Researcher: The target is E3 UFM1-protein ligase 1-like N-terminal domain-containing protein.

Target sequence: MVVHVQLRDEILAKVRKLGRVSLIDLADATAVDLYHVEKQARPIFVDDAGLMLIQGEIISQWYWDNIAEEINERLQEYCHIALAEIASQLQVGSELVASILEARLGKLVKGRLEGGQLYTPAYVARVTAMVGGAARGITVAA

Starting minibinder: MREAIERREDLLAIYGRGARGYRERARESGDEREAEEFRQASRKYLSLWFKTLLEYFELKEAAQ

Predicted structure:
């Protein structure tokens, strides 16, 4: 009983502090088997819609909001980003990243997401102008 | 080292709070000039947060 209460409080504290907690890492650090850690974690995210349990991790919506905003800053600077690179850096699956960013398109992320690529209208316009110019022979004048 | 990992955890908390706090202040502001100042502050903390996050993952992977 006491061990279960202390573990739940530690999970809550870590997710509030860091936005993301690995239940596997926590199980190892506390010498409590993963089954019991996961059992203590389930009521936490049922009680708080701002949390999700994914593949042995509890992750907050604010963690993903921060990620989305940073990705948008980079997107506006570079005009396109491959989601696979982001997923690798964050040590999560590409499908999860795509889902998280898709939910935030038009809000925190100003761009389009297709085929694992995130890009801006400016990128599309630039590529379209380059193709149109080449097709019309505009580049011959240069 | 575990000390380097714990230091990054503390920084993530500080920078993450800064990013979220200024984001909320910008959203609540009725003055566009003030809101932009808050957004700029939020972006500075966000950049530090993300940099620290990647360092944190590198340290945790090396500690395996």
């Amino acid at each position: 009983m006491v061990v279960h209460v202390q573990l739940r409080d530690e999970i809550l504290a870590k997710v509030r502090k860091l936005g993301r907690v690995s239940l596997i890492d926590l199980a190892d650090a506390t010498a409590v088997d993963l089954y019991h850690v996961e059992k203590q974690a389930r009521p936490i995210f049922v009680d708080d819609a701002g949390l999700m349990l994914i593949q042995g991790e509890i992750i907050s919506q604010w963690y993903w909001d921060n990620i989305a905003e940073e990705i948008n800053e980079r997107l506006q600077e570079y005009c396109h980003i491959a989601l696979a690179e982001i997923a690798s850096q964050l040590q999560v699956g590409s499908e999860l990243v795509a889902s998280i960013l898709e939910a935030r398109l038009g809000k925190l992320v100003k761009g389009r997401l297709e085929g694992g690529q995130l890009y801006t209208p400016a990128y599309v316009a630039r590529v379209t102008a380059m193709v149109g110019g080449a097709a019309r022979g505009i580049t011959v004048a240069a | 080292m575990r000390e380097a990992i714990e230091r990054r955890e503390d920084l993530l908390a500080i920078y993450g709070r800064g990013a979220r706090g200024y984001r909320e202040r910008a959203r609540e502001s009725g003055d566009e000039r003030e809101a932009e100042e808050f957004r700029q502050a939020s972006r500075k903390y966000l950049s530090l947060w993300f940099k620290t996050l990647l360092e944190y993952f590198e340290l945790k992977e090396a500690a395996q």

Modeller: All structures and binding effects here are computed predictions, not measurements.

Researcher: The first step is D10A/A35R. Binder Asp10 forms a salt bridge with target Lys17, while Ala35 has no steady partner. What happens?

Modeller: Predicted binding is much weaker, and the binder cannot be placed with confidence. Losing the salt bridge is a plausible cause, though the added arginine may contribute. The starting design remains the parent sequence.

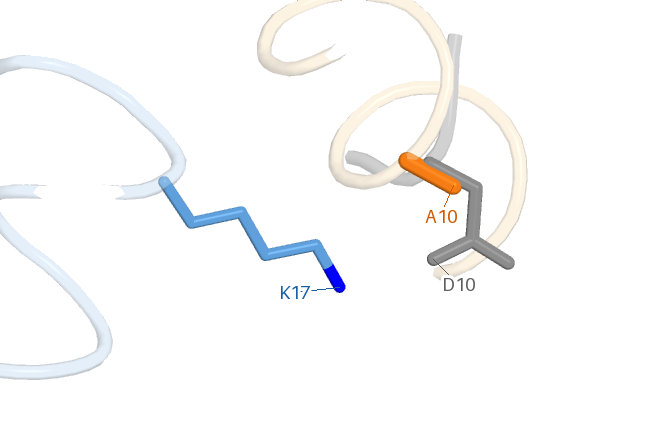
D10A is overlaid on the earlier pose beside target Lys17, with the old side chain gray, the new one orange and target residues blue. Only one of the repeated predictions is pictured each time, with dashes for its possible hydrogen bonds; only those that persist from model to model count as bonds in the text.

Researcher: What about R17Q/R20H in helix 1? Binder Arg17 makes no lasting contact, and binder Arg20 rests on target Trp62.

Modeller: Predicted binding is stronger, so this becomes the parent sequence. Gln17 hydrogen-bonds to the backbone of target Arg16, His20 stays on Trp62, and the backbone of binder Gly16 gains a hydrogen bond to target Asn66. Shorter, largely neutral side chains may fit better near the target's basic Arg16 and Lys17, but neither mutation can be credited alone.

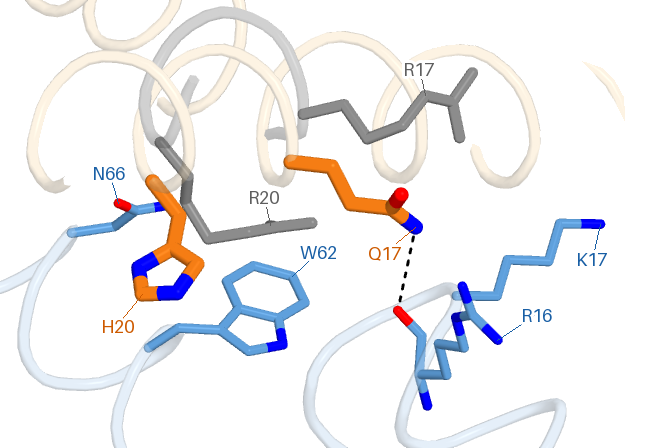
R17Q/R20H is shown with target Arg16, Lys17, Trp62 and Asn66.

Researcher: Next is G16S/L46D/E61R. Gly16 has that bond to Asn66, Leu46 lies against target Asn66, Glu69 and Glu70, and Glu61 grazes target Gln91.

Modeller: This gives far weaker predicted binding, with no reliable placement. Asp46 would put negative charge beside two target glutamates, and Ser16 may crowd a close backbone approach.

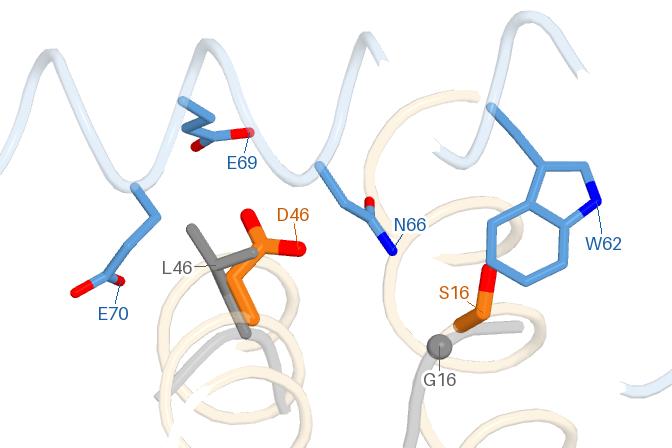
G16S/L46D is overlaid on the earlier pose with target Trp62, Asn66, Glu69 and Glu70.

Researcher: And R43H/W49E/F50W in helix 2? Arg43 meets target Glu73, Trp49 covers target Tyr63, Asn66 and Ile67, and Phe50 sits on target Ile67, Glu70 and Arg74.

Modeller: Binding is predicted to be much weaker. His43 hydrogen-bonds to Glu73 and Trp50 reaches more of the target, but Glu49 keeps only Asn66, with a hydrogen bond. The new contacts probably cannot replace tryptophan's hydrophobic cover of Tyr63 and Ile67.

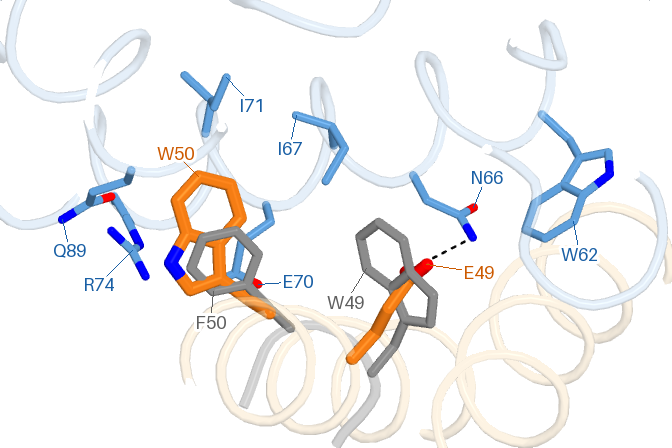
W49E/F50W appears with target residues including Asn66, Ile67, Glu70 and Arg74.

Researcher: How does E9D/L54R/F57Y fare? Glu9 leans on target Leu18, Leu54 brushes target Gln89, and Phe57 contacts target Leu90.

Modeller: Much weaker, in the prediction. Tyr57 hydrogen-bonds to target Arg20 but leaves Leu90, Arg54 finds no steady partner, and Asp9 hardly reaches Leu18. Binder Asp10 and Leu12 also lose their hold on target Lys17 and Leu18, suggesting that both helices are less well seated.

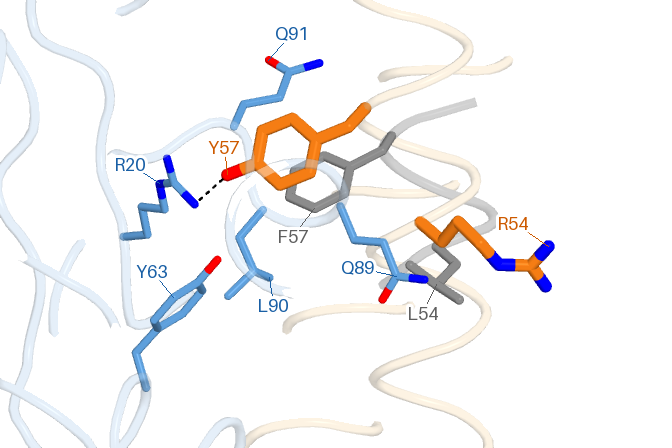
L54R/F57Y is drawn with target Arg20, Tyr63, Gln89, Leu90 and Gln91.

Researcher: Consider G16Y/H20L. The Gly16 backbone bonds to target Asn66, and His20 lies on target Trp62.

Modeller: Predicted binding weakens sharply, and no dependable arrangement emerges. Both steps replacing Gly16 end this way, which hints that there is little room for a side chain, although each includes other mutations.

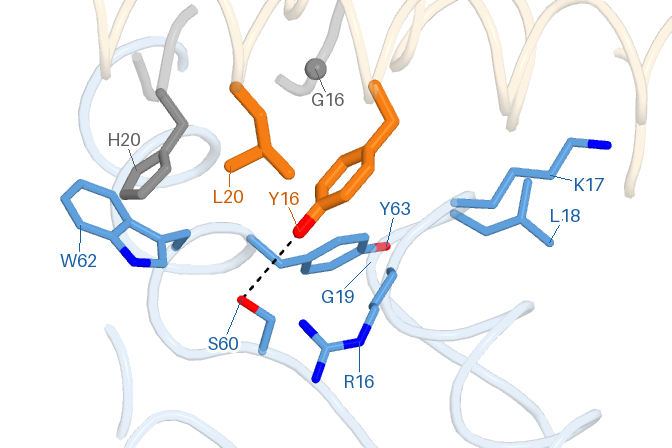
G16Y/H20L is shown with target residues including Arg16, Lys17, Trp62 and Tyr63.

Researcher: What of R43E/F50Y? Arg43 touches target Glu73, and Phe50 nestles against target Ile67, Glu70 and Arg74.

Modeller: The pair makes predicted binding far weaker. Tyr50 keeps those contacts and adds a hydrogen bond to target Gln89, whereas Glu43 brings its negative charge close to Glu73. Repulsion is the likelier explanation, though burying tyrosine's hydroxyl could also cost something.

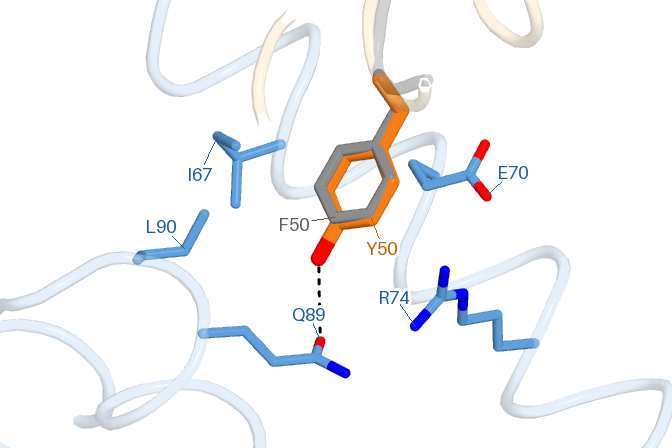
F50Y appears with target Ile67, Glu70, Arg74, Gln89 and Leu90.

Researcher: Then comes E9W/Q17G/H20Y. Glu9 contacts target Leu18, Gln17 bonds to the backbone of target Arg16, and His20 meets target Trp62.

Modeller: Predicted binding is much weaker. Trp9 spans target Leu18 and Asp25, and Tyr20 retains Trp62, but Gly17 loses the hydrogen bond, and binder Asp10 and Leu12 lose their contacts. The bulky tryptophan may displace helix 1, while glycine may make it less stable.

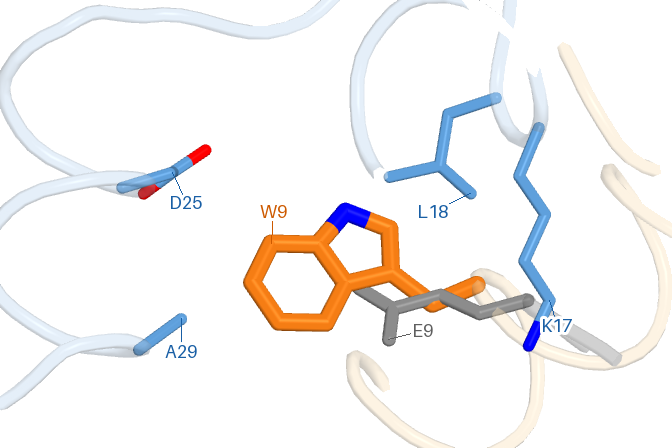
E9W is drawn with target Lys17, Leu18, Asp25 and Ala29.

Researcher: And E9I/L53K/Y56L? Glu9 rests on target Leu18, which Tyr56 only skims, and Leu53 packs against target Tyr63.

Modeller: Here the prediction is far weaker binding. Lys53 hydrogen-bonds to Tyr63 but sits near positively charged target Arg20, a site that probably suits neutral leucine better. Ile9 scarcely meets Leu18, and Leu56 has no stable contact.

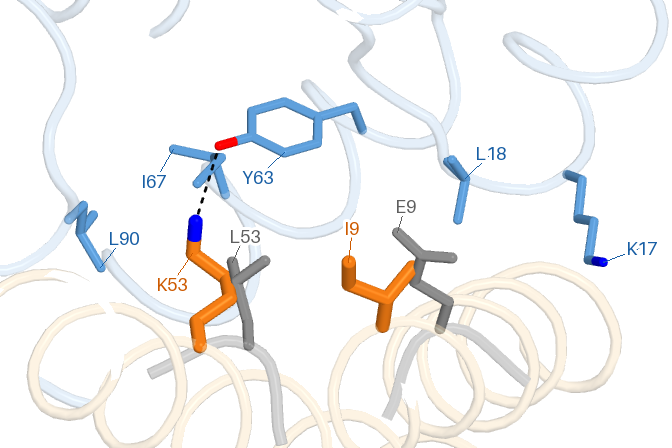
E9I/L53K is shown with target Lys17, Leu18, Tyr63, Ile67 and Leu90.

Researcher: How about A13G/F57L/E61K? Ala13 touches target Lys17, Phe57 sits on target Leu90, and Glu61 just reaches target Gln91.

Modeller: Binding is predicted to be stronger, and all three mutations enter the parent sequence. Leu57 keeps Leu90 while its backbone hydrogen-bonds to Gln91. Lys61 also settles against Gln91, and binder Leu54 against target Gln89, although Gly13 nearly loses Lys17. The smaller leucine may let this end of helix 2 sit closer, but its effect is not isolated.

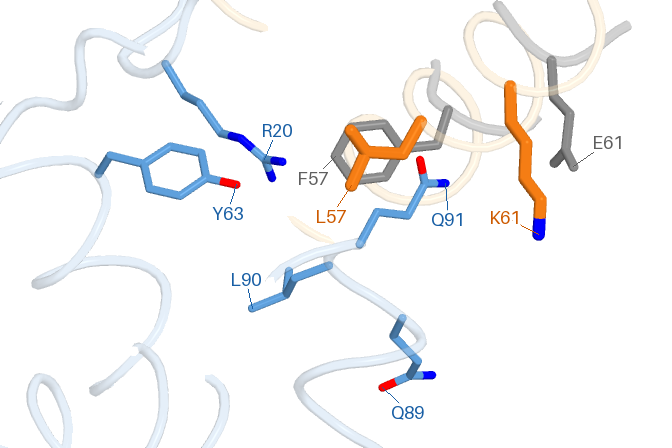
F57L/E61K appears with target Arg20, Tyr63, Gln89, Leu90 and Gln91.

Researcher: Next is E9M/F50E/L57Q. Glu9 meets target Leu18, Phe50 covers target Ile67 and Glu70, and Leu57 holds target Leu90 and Gln91.

Modeller: Predicted binding becomes much weaker. Met9 keeps Leu18, but Gln57 disengages. Glu50 forms a salt bridge with target Arg74, yet leaves Ile67 and sits beside negative Glu70. Polar side chains seem poor substitutes at these two hydrophobic contacts.

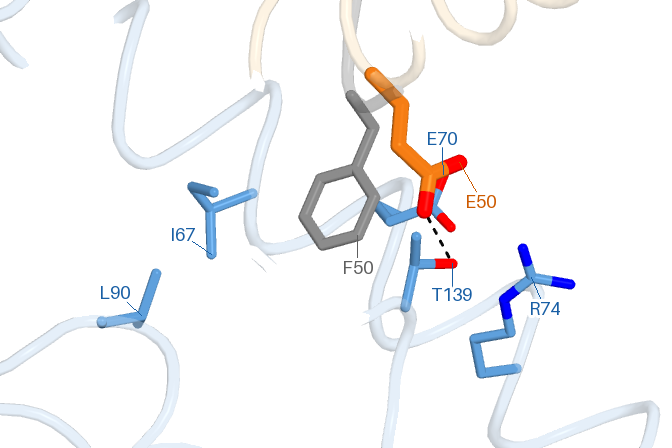
F50E is drawn with target residues including Ile67, Glu70, Arg74 and Leu90.

Researcher: What does L46A/S47N do? Leu46 lies across target Asn66, Glu69 and Glu70, while Ser47 has no consistent partner.

Modeller: It makes predicted binding stronger, and both mutations are carried forward. Ala46 touches only Glu69, and Asn47 hydrogen-bonds to Glu70. Binder Ser42 gains a hydrogen bond to Glu69, and binder Arg23 reaches target Leu108. This acidic patch may prefer hydrogen-bond donors to a bulky nonpolar group.

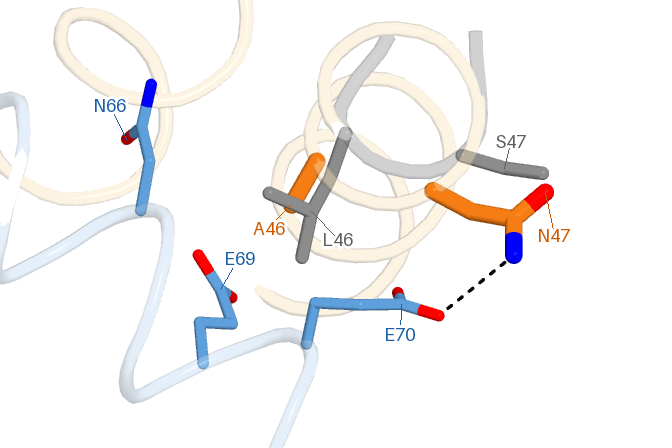
L46A/S47N is shown with target Asn66, Glu69 and Glu70.

Researcher: And E9D/R43K? Glu9 leans on target Leu18. Arg43 contacts target Glu69 and forms a salt bridge with target Glu73.

Modeller: Predicted binding is weaker. Lys43 preserves the salt bridge but loses Glu69, and Asp9 only grazes Leu18. Both charges are conserved, so the shorter reach of these side chains may be responsible.

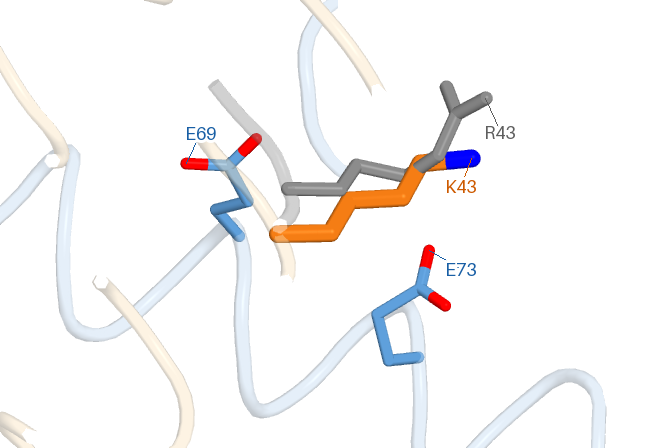
R43K appears with target Glu69 and Glu73.

Researcher: Take R23V/K61Q. Arg23 touches target Asp65 and Leu108, hydrogen-bonds to target Asn66 and pairs with target Glu69. Lys61 now only brushes target Gln91.

Modeller: The result is far weaker predicted binding. Gln61 gains a hydrogen bond to Gln91, but Val23 keeps none of arginine's contacts, and binder Gly16, Gln17 and Ser42 lose their hydrogen bonds. The long, charged Arg23 probably anchors this wider network.

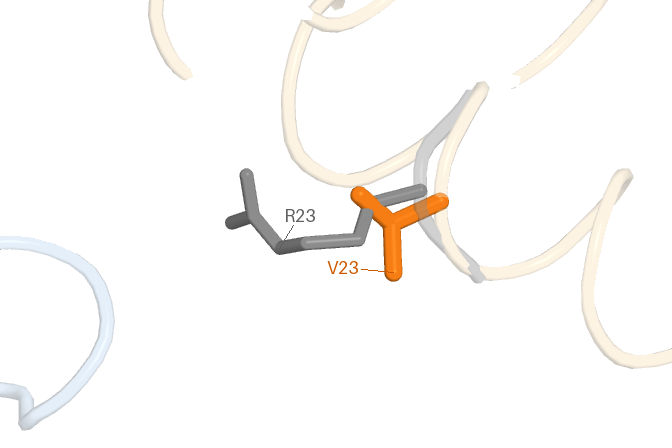
R23V is shown with the old binder laid onto the new pose and no target residue near enough to draw.

Researcher: What about D10E/F50D? Asp10 pairs with target Lys17, and Phe50 lies against target Ile67, Glu70, Ile71 and Arg74.

Modeller: Modelled binding is much weaker. Glu10 keeps the salt bridge, so suspicion falls on Asp50, which abandons both isoleucines and puts negative charge by Glu70. Binder Asn47 also loses its bond to that glutamate.

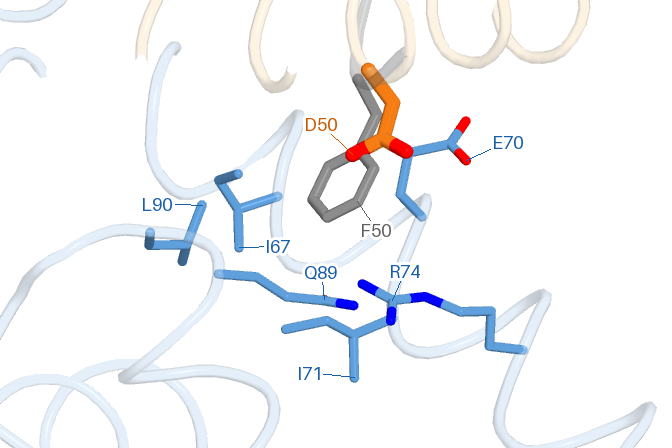
F50D is drawn with target residues including Ile67, Glu70, Ile71 and Arg74.

Researcher: And E9M/A19S? Glu9 rests on target Leu18, and Ala19 lightly touches target Asn66.

Modeller: Predicted binding comes out far weaker. Met9 retains Leu18 and Ser19 hydrogen-bonds to Asn66, but binder Gly16 and Gln17 lose their hydrogen bonds, and binder Leu12 leaves Leu18. Serine may compete with the Gly16 backbone for Asn66, or methionine may shift the helix.

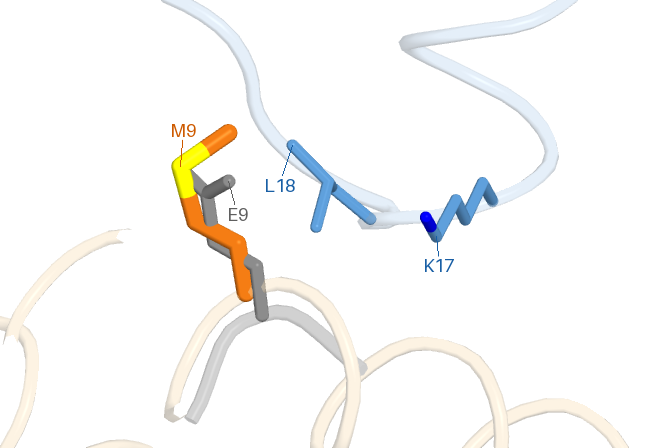
E9M is shown with target Lys17 and Leu18.

Researcher: Which design is best overall?

Modeller: The one carrying R17Q/R20H, A13G/F57L/E61K and L46A/S47N. Its predicted binding is far stronger than the starting design's, and its interface is modelled with confidence.

Final sequence: MREAIERREDLLGIYGQGAHGYRERARESGDEREAEEFRQASRKYANLWFKTLLEYLELKKAAQ

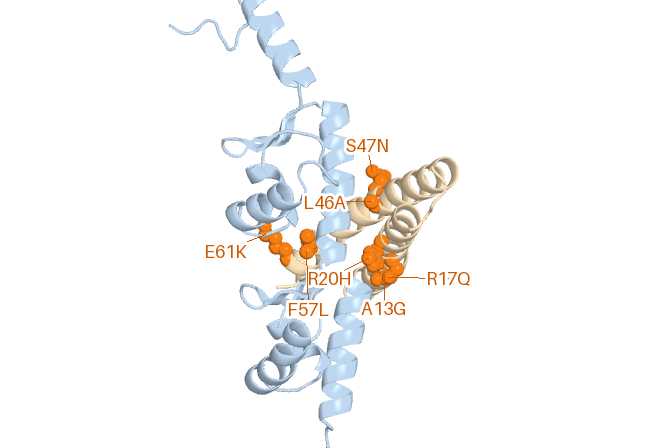
The whole final complex shows the target in pale blue, the binder in pale orange and side chains that differ from the start as orange spheres.

Researcher: So what does this target want from a binder?

Modeller: The predictions favor a hydrophobic strip on binder helix 2: Trp49 and Phe50 over target Tyr63, Ile67 and Ile71, with Leu53, Leu54 and Leu57 against target Tyr63, Gln89 and Leu90. Target Glu69, Glu70 and Glu73 suit positive charges and hydrogen-bond donors, supplied by binder Arg23, Arg43, Ser42 and Asn47 around a small Ala46. Binder Lys60 pairs with target Asp25, though no step tests it.

On helix 1, they favor Glu9 and Leu12 against target Leu18, an acid at position 10 for target Lys17, glycine at 16 beside target Asn66, Gln17 for the backbone of target Arg16, and His20 on target Trp62.

They disfavor acids at binder positions 43, 46, 49 and 50, lysine at 53, side chains at 16, and replacing Glu9 or Arg23. Every step combines mutations, so these individual preferences are inferences, but a new hydrogen bond repeatedly fails to improve predicted binding when an established anchor is lost.